# A minibinder for a loop-rich face of phosphoglycerate mutase

A loop tyrosine, next to a proline, marks this site on the 2,3-bisphosphoglycerate-dependent phosphoglycerate mutase of Paenibacillaceae. The site also includes charged side chains and a patch of aromatic and aliphatic ones. Every structure and effect on binding described here comes from computation, not experiment.

Target sequence: MNTMLYLIRHAESPYVAGKELERGLSPKGQRDAERAKVILHNRVIDCFYSSPYARAVLTITPLAQERMRKIQLINDLRERTIGDIADTGFYEAKRLVYQDFTFSFPHGESSERAQKRGIQVVEQLLTQHKGKSVAIGIHGDIMTLMLHYFDPHYDFDFWQSTSMPDIYKAEFSGLQLVKVTREWNEYS

Starting binder sequence: SLEILIDLIDLRDKLQFIEEREEAGEKSVENQEDEFYFYKDFRSFFGHHYEPFADFDPDKYDLESLAEILEEAIIAAFFDYLASLLQ

Modelled complex:
């Protein structure tokens, strides 16, 4: 019996200086969190986990509340810290960290390090919830890197293709990824 | 329709927030990230809802120019919505 991980990238959350942990969702982000609940309303989801960052928790909160379930926080689901990119520019900085998994900017986290801690969580959840379905509130880089571990085609181009929010159902047979289905749609 | 108008207002609000942080002198990777997603959302919306803009490349325009395009689109969408109520 396969295990399902619903990887839910957080909805729109405008930057607020000094408030990375607690910054919440924009009005659009709040509406999209409700839409994520609607999209998944017919799906069996046994347990809820999230990065401790408010934007990730808030994105899955409407669904978790509908299911009368608590959201369990896992620190290693937090976003990759990209570090001090100086004058590199956001797009090129992302391209570089995906191009060389060992590369990191000053005070940043390489893709290799972020992937390692993300996979430790994935393996923990797959072992604990064999045959069940789990919803996971996370972020764009960490989601991509978790999928990349199992299938390298989840790379920089995949990261670029995702939206905010986004929903991917990752289907596992034991610890083997067998299928990924995108459940989020912008205009339906 | 009302949904198109709401989506356009969401884009404008996101752009306003980015501009306010830039005017306040806030330069951060997170502000650059918000700007990246503004351009991505702009392209997606106009590519899906405005066929004449299907080949439009917002990356060739600065934020000020995109703000003007959004203002014009909002005005047009608002009057289209009003017209639909008067039928």
């Amino acid at each position: 019996m396969n295990t399902m991980l619903y990887l839910i990238r957080h909805a729109e959350s405008p930057y607020v200086a000094g408030k990375e942990l607690e910054r919440g969702l924009s009005p659009k982000g709040q509406r999209d969190a409700e839409r994520a609940k609607v999209i998944l309303h017919n799906r069996v989801i046994d347990c809820f986990y999230s990065s401790p960052y408010a934007r990730a928790v808030l994105t899955i909160t409407p669904l978790a509340q509908e299911r009368m379930r608590k959201i369990q926080l896992i620190n290693d689901l937090r976003e990759r810290t990209i570090g001090d990119i100086a004058d590199t520019g956001f797009y090129e900085a992302k391209r570089l960290v995906y191009q060389d998994f060992t590369f990191s900017f000053p005070h940043g986290e390489s893709s290799e390090r972020a992937q390692k801690r993300g996979i430790q969580v994935v393996e923990q959840l797959l072992t604990q919830h064999k045959g069940k379905s789990v919803a996971i509130g996370i972020h764009g880089d960490i989601m991509t890197l978790m999928l990349h571990y199992f299938d390298p085609h989840y790379d920089f181009d995949f990261w670029q293709s995702t939206s905010m929010p986004d929903i991917y159902k990752a289907e596992f047979s034991g610890l083997q990824l067998v299928k990924v289905t995108r459940e989020w749609n912008e205009y339906s | 329709s009302l949904e198109i108008l709401i989506d356009l207002i969401d884009l404008r609000d996101k752009l306003q927030f980015i501009e306010e942080r830039e005017e306040a002198g806030e330069k951060s990777v997170e502000n650059q990230e918000d700007e990246f997603y503004f351009y991505k959302d702009f392209r997606s919306f106009f590519g899906h809802h405005y066929e004449p803009f299907a080949d439009f490349d917002p990356d060739k325009y600065d934020l000020e120019s995109l703000a003007e395009i959004l203002e014009e689109a909002i005005i047009a969408a608002f009057f289209d919505y009003l017209a639909s109520l008067l039928q």

The 87-residue binder meets the target mainly through its first two helices. All changes are in the binder, and each design is built on the best design so far, initially the starting sequence.

## Contacts along the target's Glu12–Tyr15 loop

Design 1 changes lysine 14 to tryptophan in helix 1, where the lysine forms a salt bridge with target Glu12. Predicted affinity shows no real departure from the start, and the change is set aside. The indole lies across target Glu12, Ser13 and Pro14, so broader packing may roughly repay the lost ion pair.

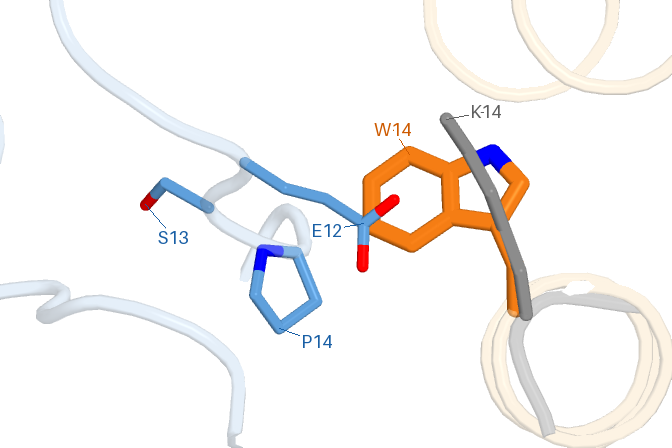
Lysine 14 to tryptophan beside target Glu12, Ser13 and Pro14, with the old side chain gray, the new one orange and target residues blue. Each close-up shows one of several predicted models, with close polar atoms joined by dashes; a bond that most other predictions lack is treated as absent in the text.

Design 2 changes aspartate 10 to glutamine, aspartate 34 to leucine and histidine 49 to valine. Asp10, in helix 1, pairs with target Arg31 and touches target Lys28. In helix 2, Asp34 hydrogen-bonds to the backbone of target Tyr15, and His49 rests on target Tyr187. In a word, the prediction is worse. Leu34 touches target Tyr15 but cannot make the hydrogen bond, while Gln10 and Val49 have no lasting partners. Any of these losses could be responsible.

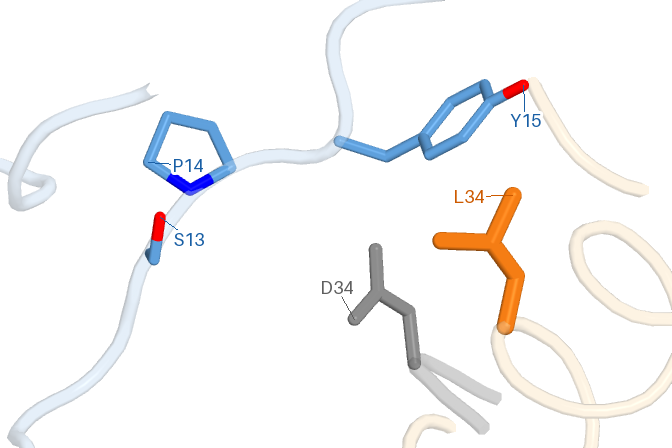
Aspartate 34 to leucine, with target Ser13, Pro14 and Tyr15.

## The target's charged residues and Phe90 patch

Design 3 changes glutamate 30 to glutamine and glutamate 33 to methionine, both in helix 2. Glu30 lies against target Tyr15 and the like-charged target Glu20, and Glu33 against target Phe90. With these changes, binding is expected to be reduced. The complex cannot be modelled reliably, so it is unclear why removing an apparent repulsion and adding a nonpolar side chain does not help.

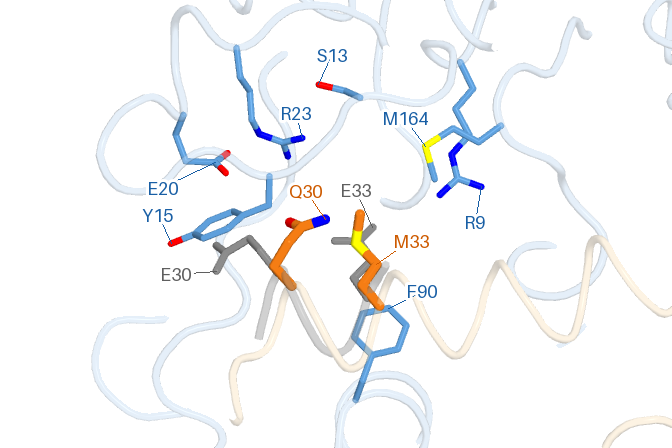
Glutamate 30 to glutamine and glutamate 33 to methionine, near target Tyr15, Glu20 and Phe90.

Design 4 changes aspartate 10 to glutamine and lysine 40 to arginine. Asp10 pairs with target Arg31, and Lys40 of helix 2 hydrogen-bonds to the backbone of target Gln160 and Thr162. Its computed binding is judged far worse than that of the best design so far. No dependable binding mode emerges. The lost salt bridge may matter, or the broader guanidinium group may fit poorly against the backbone.

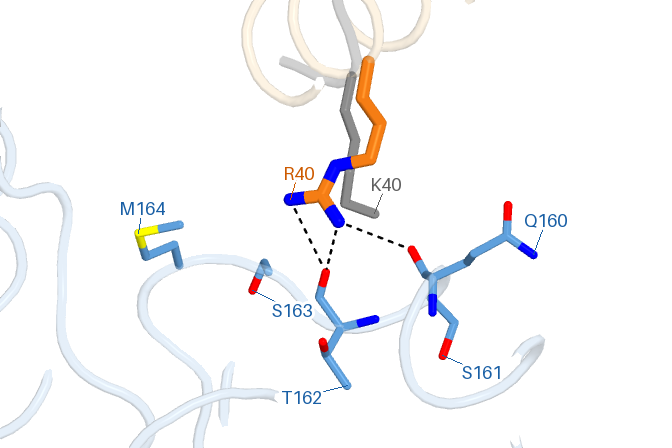
Lysine 40 to arginine, beside target Gln160 through Met164.

Design 5 changes only aspartate 10 to tryptophan, replacing the acid beside target Lys28 and Arg31. This makes a poorer predicted binder, whose placement is uncertain. A bulky neutral ring probably suits this basic patch less well than a small carboxylate.

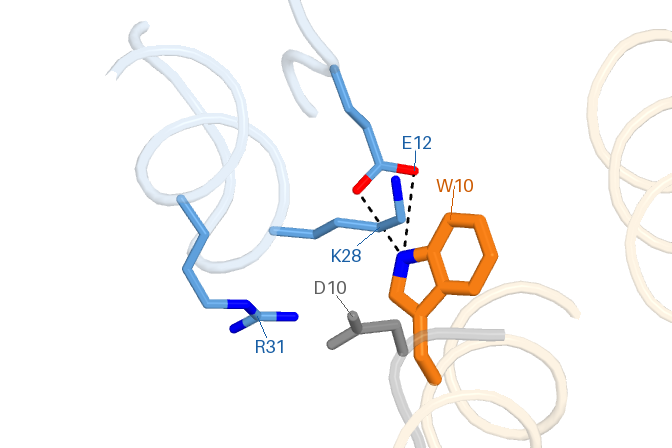
Aspartate 10 to tryptophan, with target Glu12, Lys28 and Arg31.

Design 6 changes asparagine 31 to glutamate, phenylalanine 36 to leucine and tyrosine 37 to arginine, all in helix 2. Asn31 grazes target Tyr15, Phe36 meets target Phe90 and Trp159, and Tyr37 touches target Met164 while hydrogen-bonding to target Arg9. In the model, this binder falls far short of the best design so far. Its contacts are unresolved, but losing an aromatic ring and bringing a positive charge toward target Arg9 are both plausible costs.

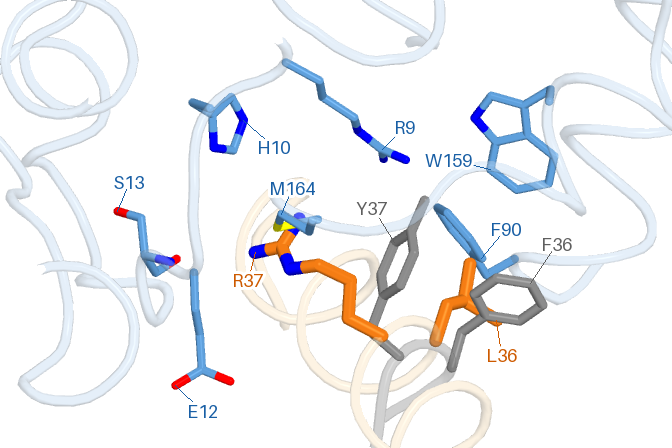
Tyrosine 37 to arginine and phenylalanine 36 to leucine, laid onto the earlier design's pose near target Arg9, Phe90, Trp159 and Met164.

Design 7 changes aspartate 10 to proline and glutamine 32 to alanine. Asp10 is the partner of target Arg31, while Gln32 of helix 2 lies on target Phe90 and hydrogen-bonds to its backbone. Predicted affinity declines sharply, leaving no trustworthy complex. Proline may distort helix 1, and neither new side chain can supply the old polar interaction.

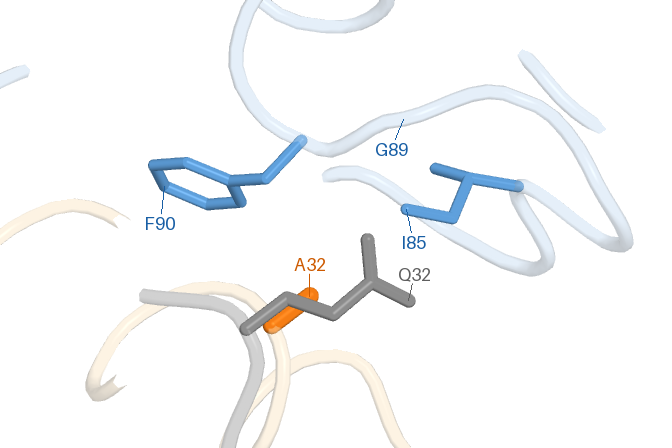
Glutamine 32 to alanine, with target Ile85, Gly89 and Phe90.

Design 8 changes aspartate 34 to tyrosine, phenylalanine 36 to valine and histidine 48 to isoleucine. Asp34 bonds to the backbone of target Tyr15, Phe36 sits against target Phe90 and Trp159, and His48, later in helix 2, brushes target Tyr187. The computed verdict is much worse. No arrangement is well supported, though tyrosine could crowd the target loop and valine may be too short to reach the aromatic patch.

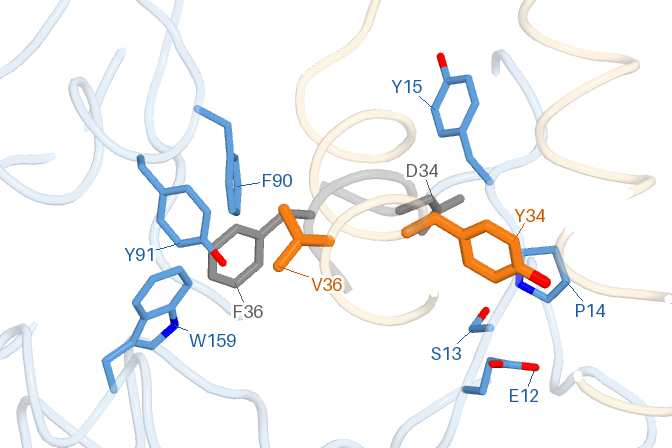
Aspartate 34 to tyrosine and phenylalanine 36 to valine, near target Pro14, Tyr15, Phe90 and Trp159.

## Target Pro14 and the flanks of the site

Design 9 changes lysine 14 to tryptophan and phenylalanine 17 to tyrosine. These helix 1 residues contact target Glu12 and Pro14, respectively. Binding is predicted to be enhanced, and this becomes the best design so far, with both changes carried forward. Trp14 repeats its contacts from design 1, and Tyr17 stays on target Pro14. Since tryptophan alone is neutral, the gain appears to come from Tyr17, possibly in cooperation with Trp14. The contacts reveal no specific role for its hydroxyl.

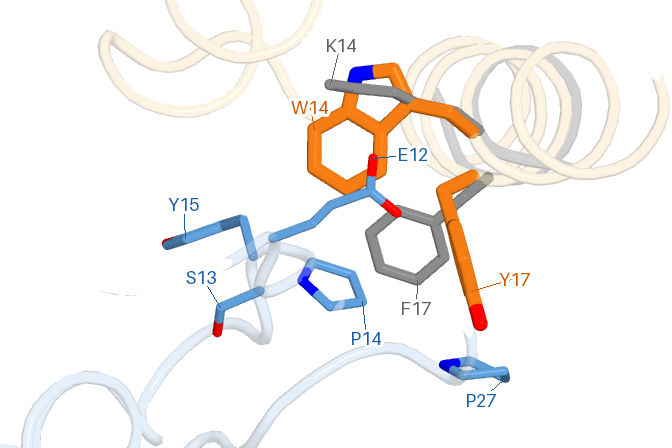
Lysine 14 to tryptophan and phenylalanine 17 to tyrosine, with target Glu12, Ser13, Pro14, Tyr15 and Pro27.

Design 10 changes aspartate 10 to glutamate, glutamine 32 to alanine and glutamate 33 to methionine. Asp10 faces target Lys28 and Arg31, and the other two contact target Phe90. Modelled binding is judged far worse, and the binder cannot be placed with confidence. Position 10 keeps its charge, so the cause may be its extra length or the loss of polar groups beside target Phe90.

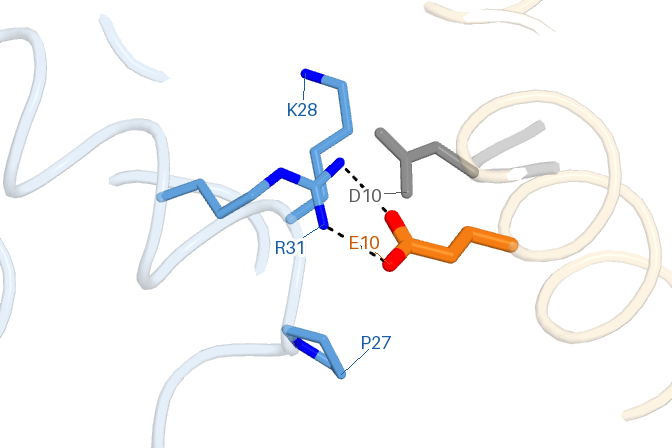
Aspartate 10 to glutamate, with target Pro27, Lys28 and Arg31.

Design 11 changes aspartate 7 to tryptophan, arginine 21 to leucine and glutamate 26 to glutamine. In helix 1, Asp7 skims target Tyr187, and Arg21 lies on target Tyr15 and bonds to its backbone. Glu26, in the following loop, lightly touches target Tyr15 and Ala17. The changes make a much poorer predicted binder, with no clear docking geometry. Leucine cannot keep the arginine's hydrogen bond, but the three effects cannot be separated.

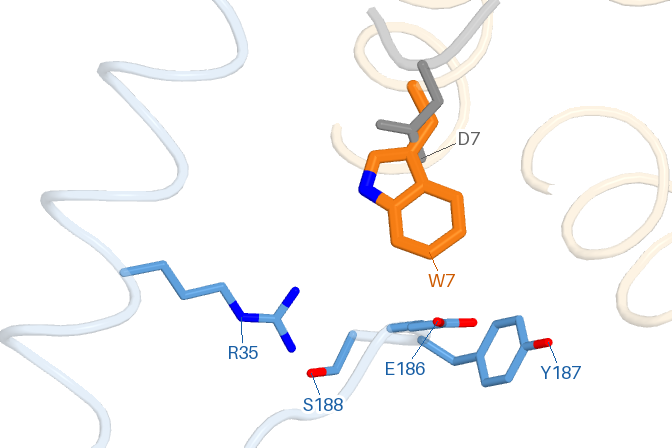
Aspartate 7 to tryptophan, near target Arg35, Glu186, Tyr187 and Ser188.

Design 12 changes glutamine 32 to tyrosine, replacing the amide that bonds to the backbone of target Phe90. This binder is expected to underperform the best design so far by a wide margin, and its position is unresolved. A rigid ring probably cannot follow the target backbone as the slender, flexible glutamine does.

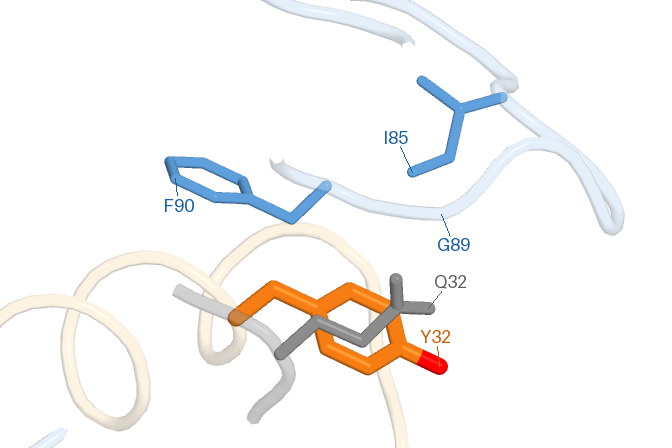
Glutamine 32 to tyrosine, laid onto the earlier design's pose beside target Ile85, Gly89 and Phe90.

Design 13 changes valine 29 to threonine and tyrosine 37 to glutamine. Val29, early in helix 2, nestles against target Ile82 and Ile85, and Tyr37 contacts target Arg9 and Met164. Predicted affinity is about the same, and neither change is kept. Thr29 touches target Phe90 instead, and Gln37 retains target Met164 without the hydrogen bond to target Arg9. Both positions seem to tolerate some added polarity, unless their effects cancel.

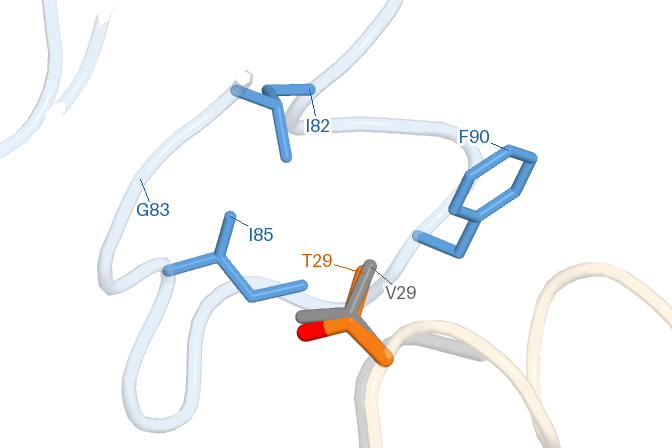
Valine 29 to threonine, with target Ile82, Gly83, Ile85 and Phe90.

## Target Glu12 and the aromatic contacts

Design 14 changes aspartate 41 to arginine in helix 2, where the aspartate sits close to the like-charged target Glu12. The prediction, in a word, is better, and Arg41 joins the best design so far. It forms a salt bridge with target Glu12, and binder Tyr37 moves its hydrogen bond from target Arg9 to that same glutamate. Turning repulsion into attraction probably outweighs the arginine's own contact with the positive target Lys28.

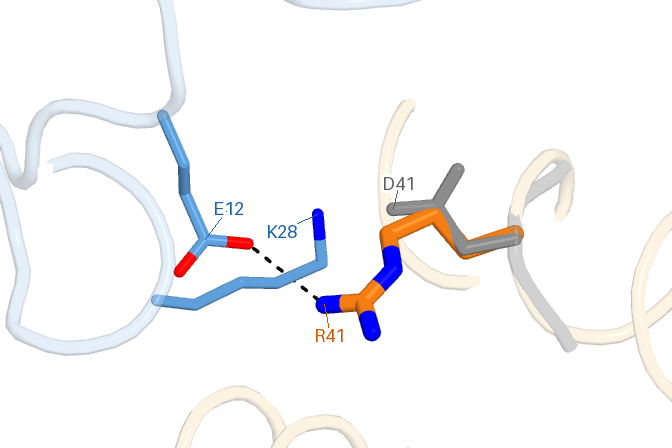
Aspartate 41 to arginine, with target Glu12 and Lys28.

Design 15 changes asparagine 31 to leucine, phenylalanine 36 to tyrosine and tyrosine 39 to arginine, all in helix 2. Asn31 only grazes target Tyr15, Phe36 meets target Phe90, Tyr91 and Trp159, and Tyr39 has no regular partner. Computed binding is enhanced, and all three changes pass into the best design so far. Leu31 settles against target Tyr15, Tyr36 keeps target Phe90 and Trp159, and Arg39 stays clear of the target. Binder Glu3 and Asp7 replace Asp10 in pairing with target Arg31. The new nonpolar contact and salt bridges may both help, but no single change can be credited.

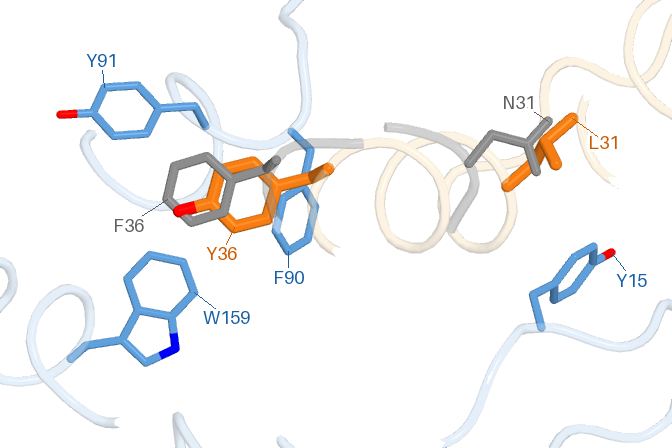
Phenylalanine 36 to tyrosine and asparagine 31 to leucine, with target Tyr15, Phe90, Tyr91 and Trp159.

Design 16 changes tryptophan 14 to tyrosine and aspartate 59 to asparagine. Trp14 covers target Glu12 and Pro14, whereas Asp59 lies in a loop without stable target contact. Predicted binding is judged about equivalent, and neither change is adopted. Tyr14 covers the same two residues and Asn59 remains unengaged, suggesting that either ring serves at position 14.

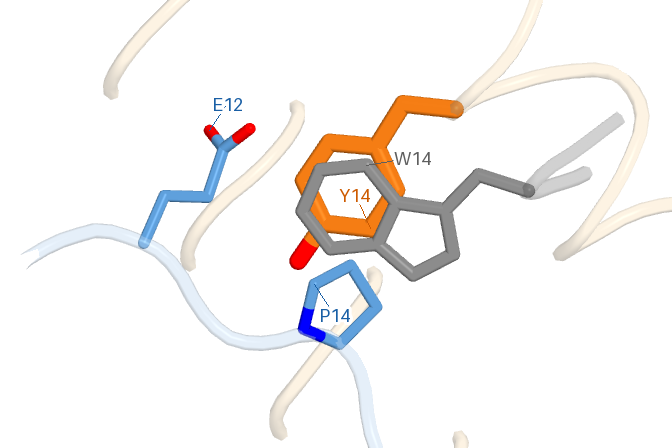
Tryptophan 14 to tyrosine, with target Glu12 and Pro14.

Design 17 changes tyrosine 17 to asparagine, tyrosine 36 to phenylalanine and arginine 41 to serine. Tyr17 now lies along target Tyr15 and Val16 and bonds to the backbone of target Ala17. Tyr36 meets target Phe90 and Trp159, and Arg41 pairs with target Glu12. The result is a poorer predicted binder than the best design so far. Asn17 loses hold of the loop, and Ser41 offers target Glu12 a hydrogen bond in place of a salt bridge. Phe36 keeps the aromatic contacts and adds target Tyr91, so the other two changes are the likelier causes.

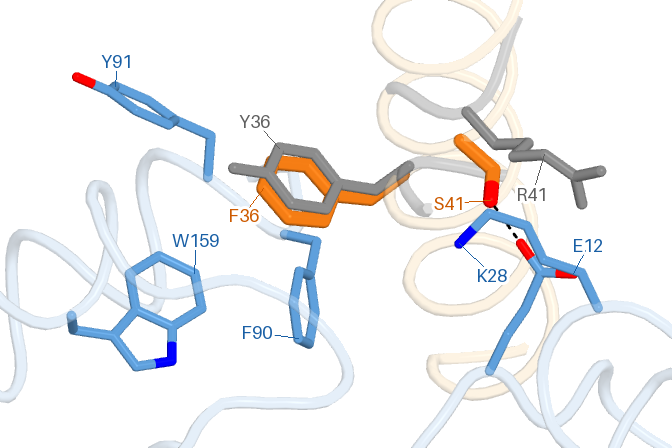
Tyrosine 36 to phenylalanine and arginine 41 to serine, with target Glu12, Lys28, Phe90, Tyr91 and Trp159.

## The assembled interface

Design 15 is the best overall, carrying Trp14, Tyr17, Leu31, Tyr36, Arg39 and Arg41. Its interface is modelled with confidence, and its predicted binding is far better than that of the start.

Final binder sequence: SLEILIDLIDLRDWLQYIEEREEAGEKSVELQEDEYYFRKRFRSFFGHHYEPFADFDPDKYDLESLAEILEEAIIAAFFDYLASLLQ

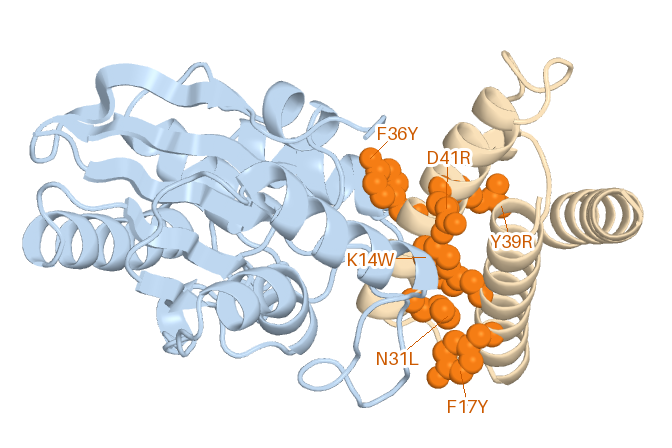
The whole final complex, with the target pale blue, the binder pale orange and side chains that differ from the start as orange spheres.

## What the target asks of a binder

The predictions favor covering the target's Glu12–Ala17 loop with tyrosine at binder position 17 and tryptophan or tyrosine at 14. The best design also sets Leu31 against target Tyr15 and Asp34 at its backbone, and holds an aromatic ring at 36 against target Phe90 and Trp159, though none of these is tested alone. Binder positions 29 and 37 appear more forgiving.

Charge complementarity gives the clearest single predicted gain: arginine, not aspartate, at binder position 41 opposite target Glu12. Target Arg31 appears to favor acids on helix 1, supplied by positions 3, 7 or 10.

The predictions argue against tryptophan at binder position 10 and tyrosine at 32, where aspartate and glutamine fare better. More tentatively, since the evidence comes from combined changes, they discourage proline in helix 1, aliphatic residues at 36, arginine at 37 or 40, and nonpolar replacements for Arg21, Gln32, Glu33 or Asp34.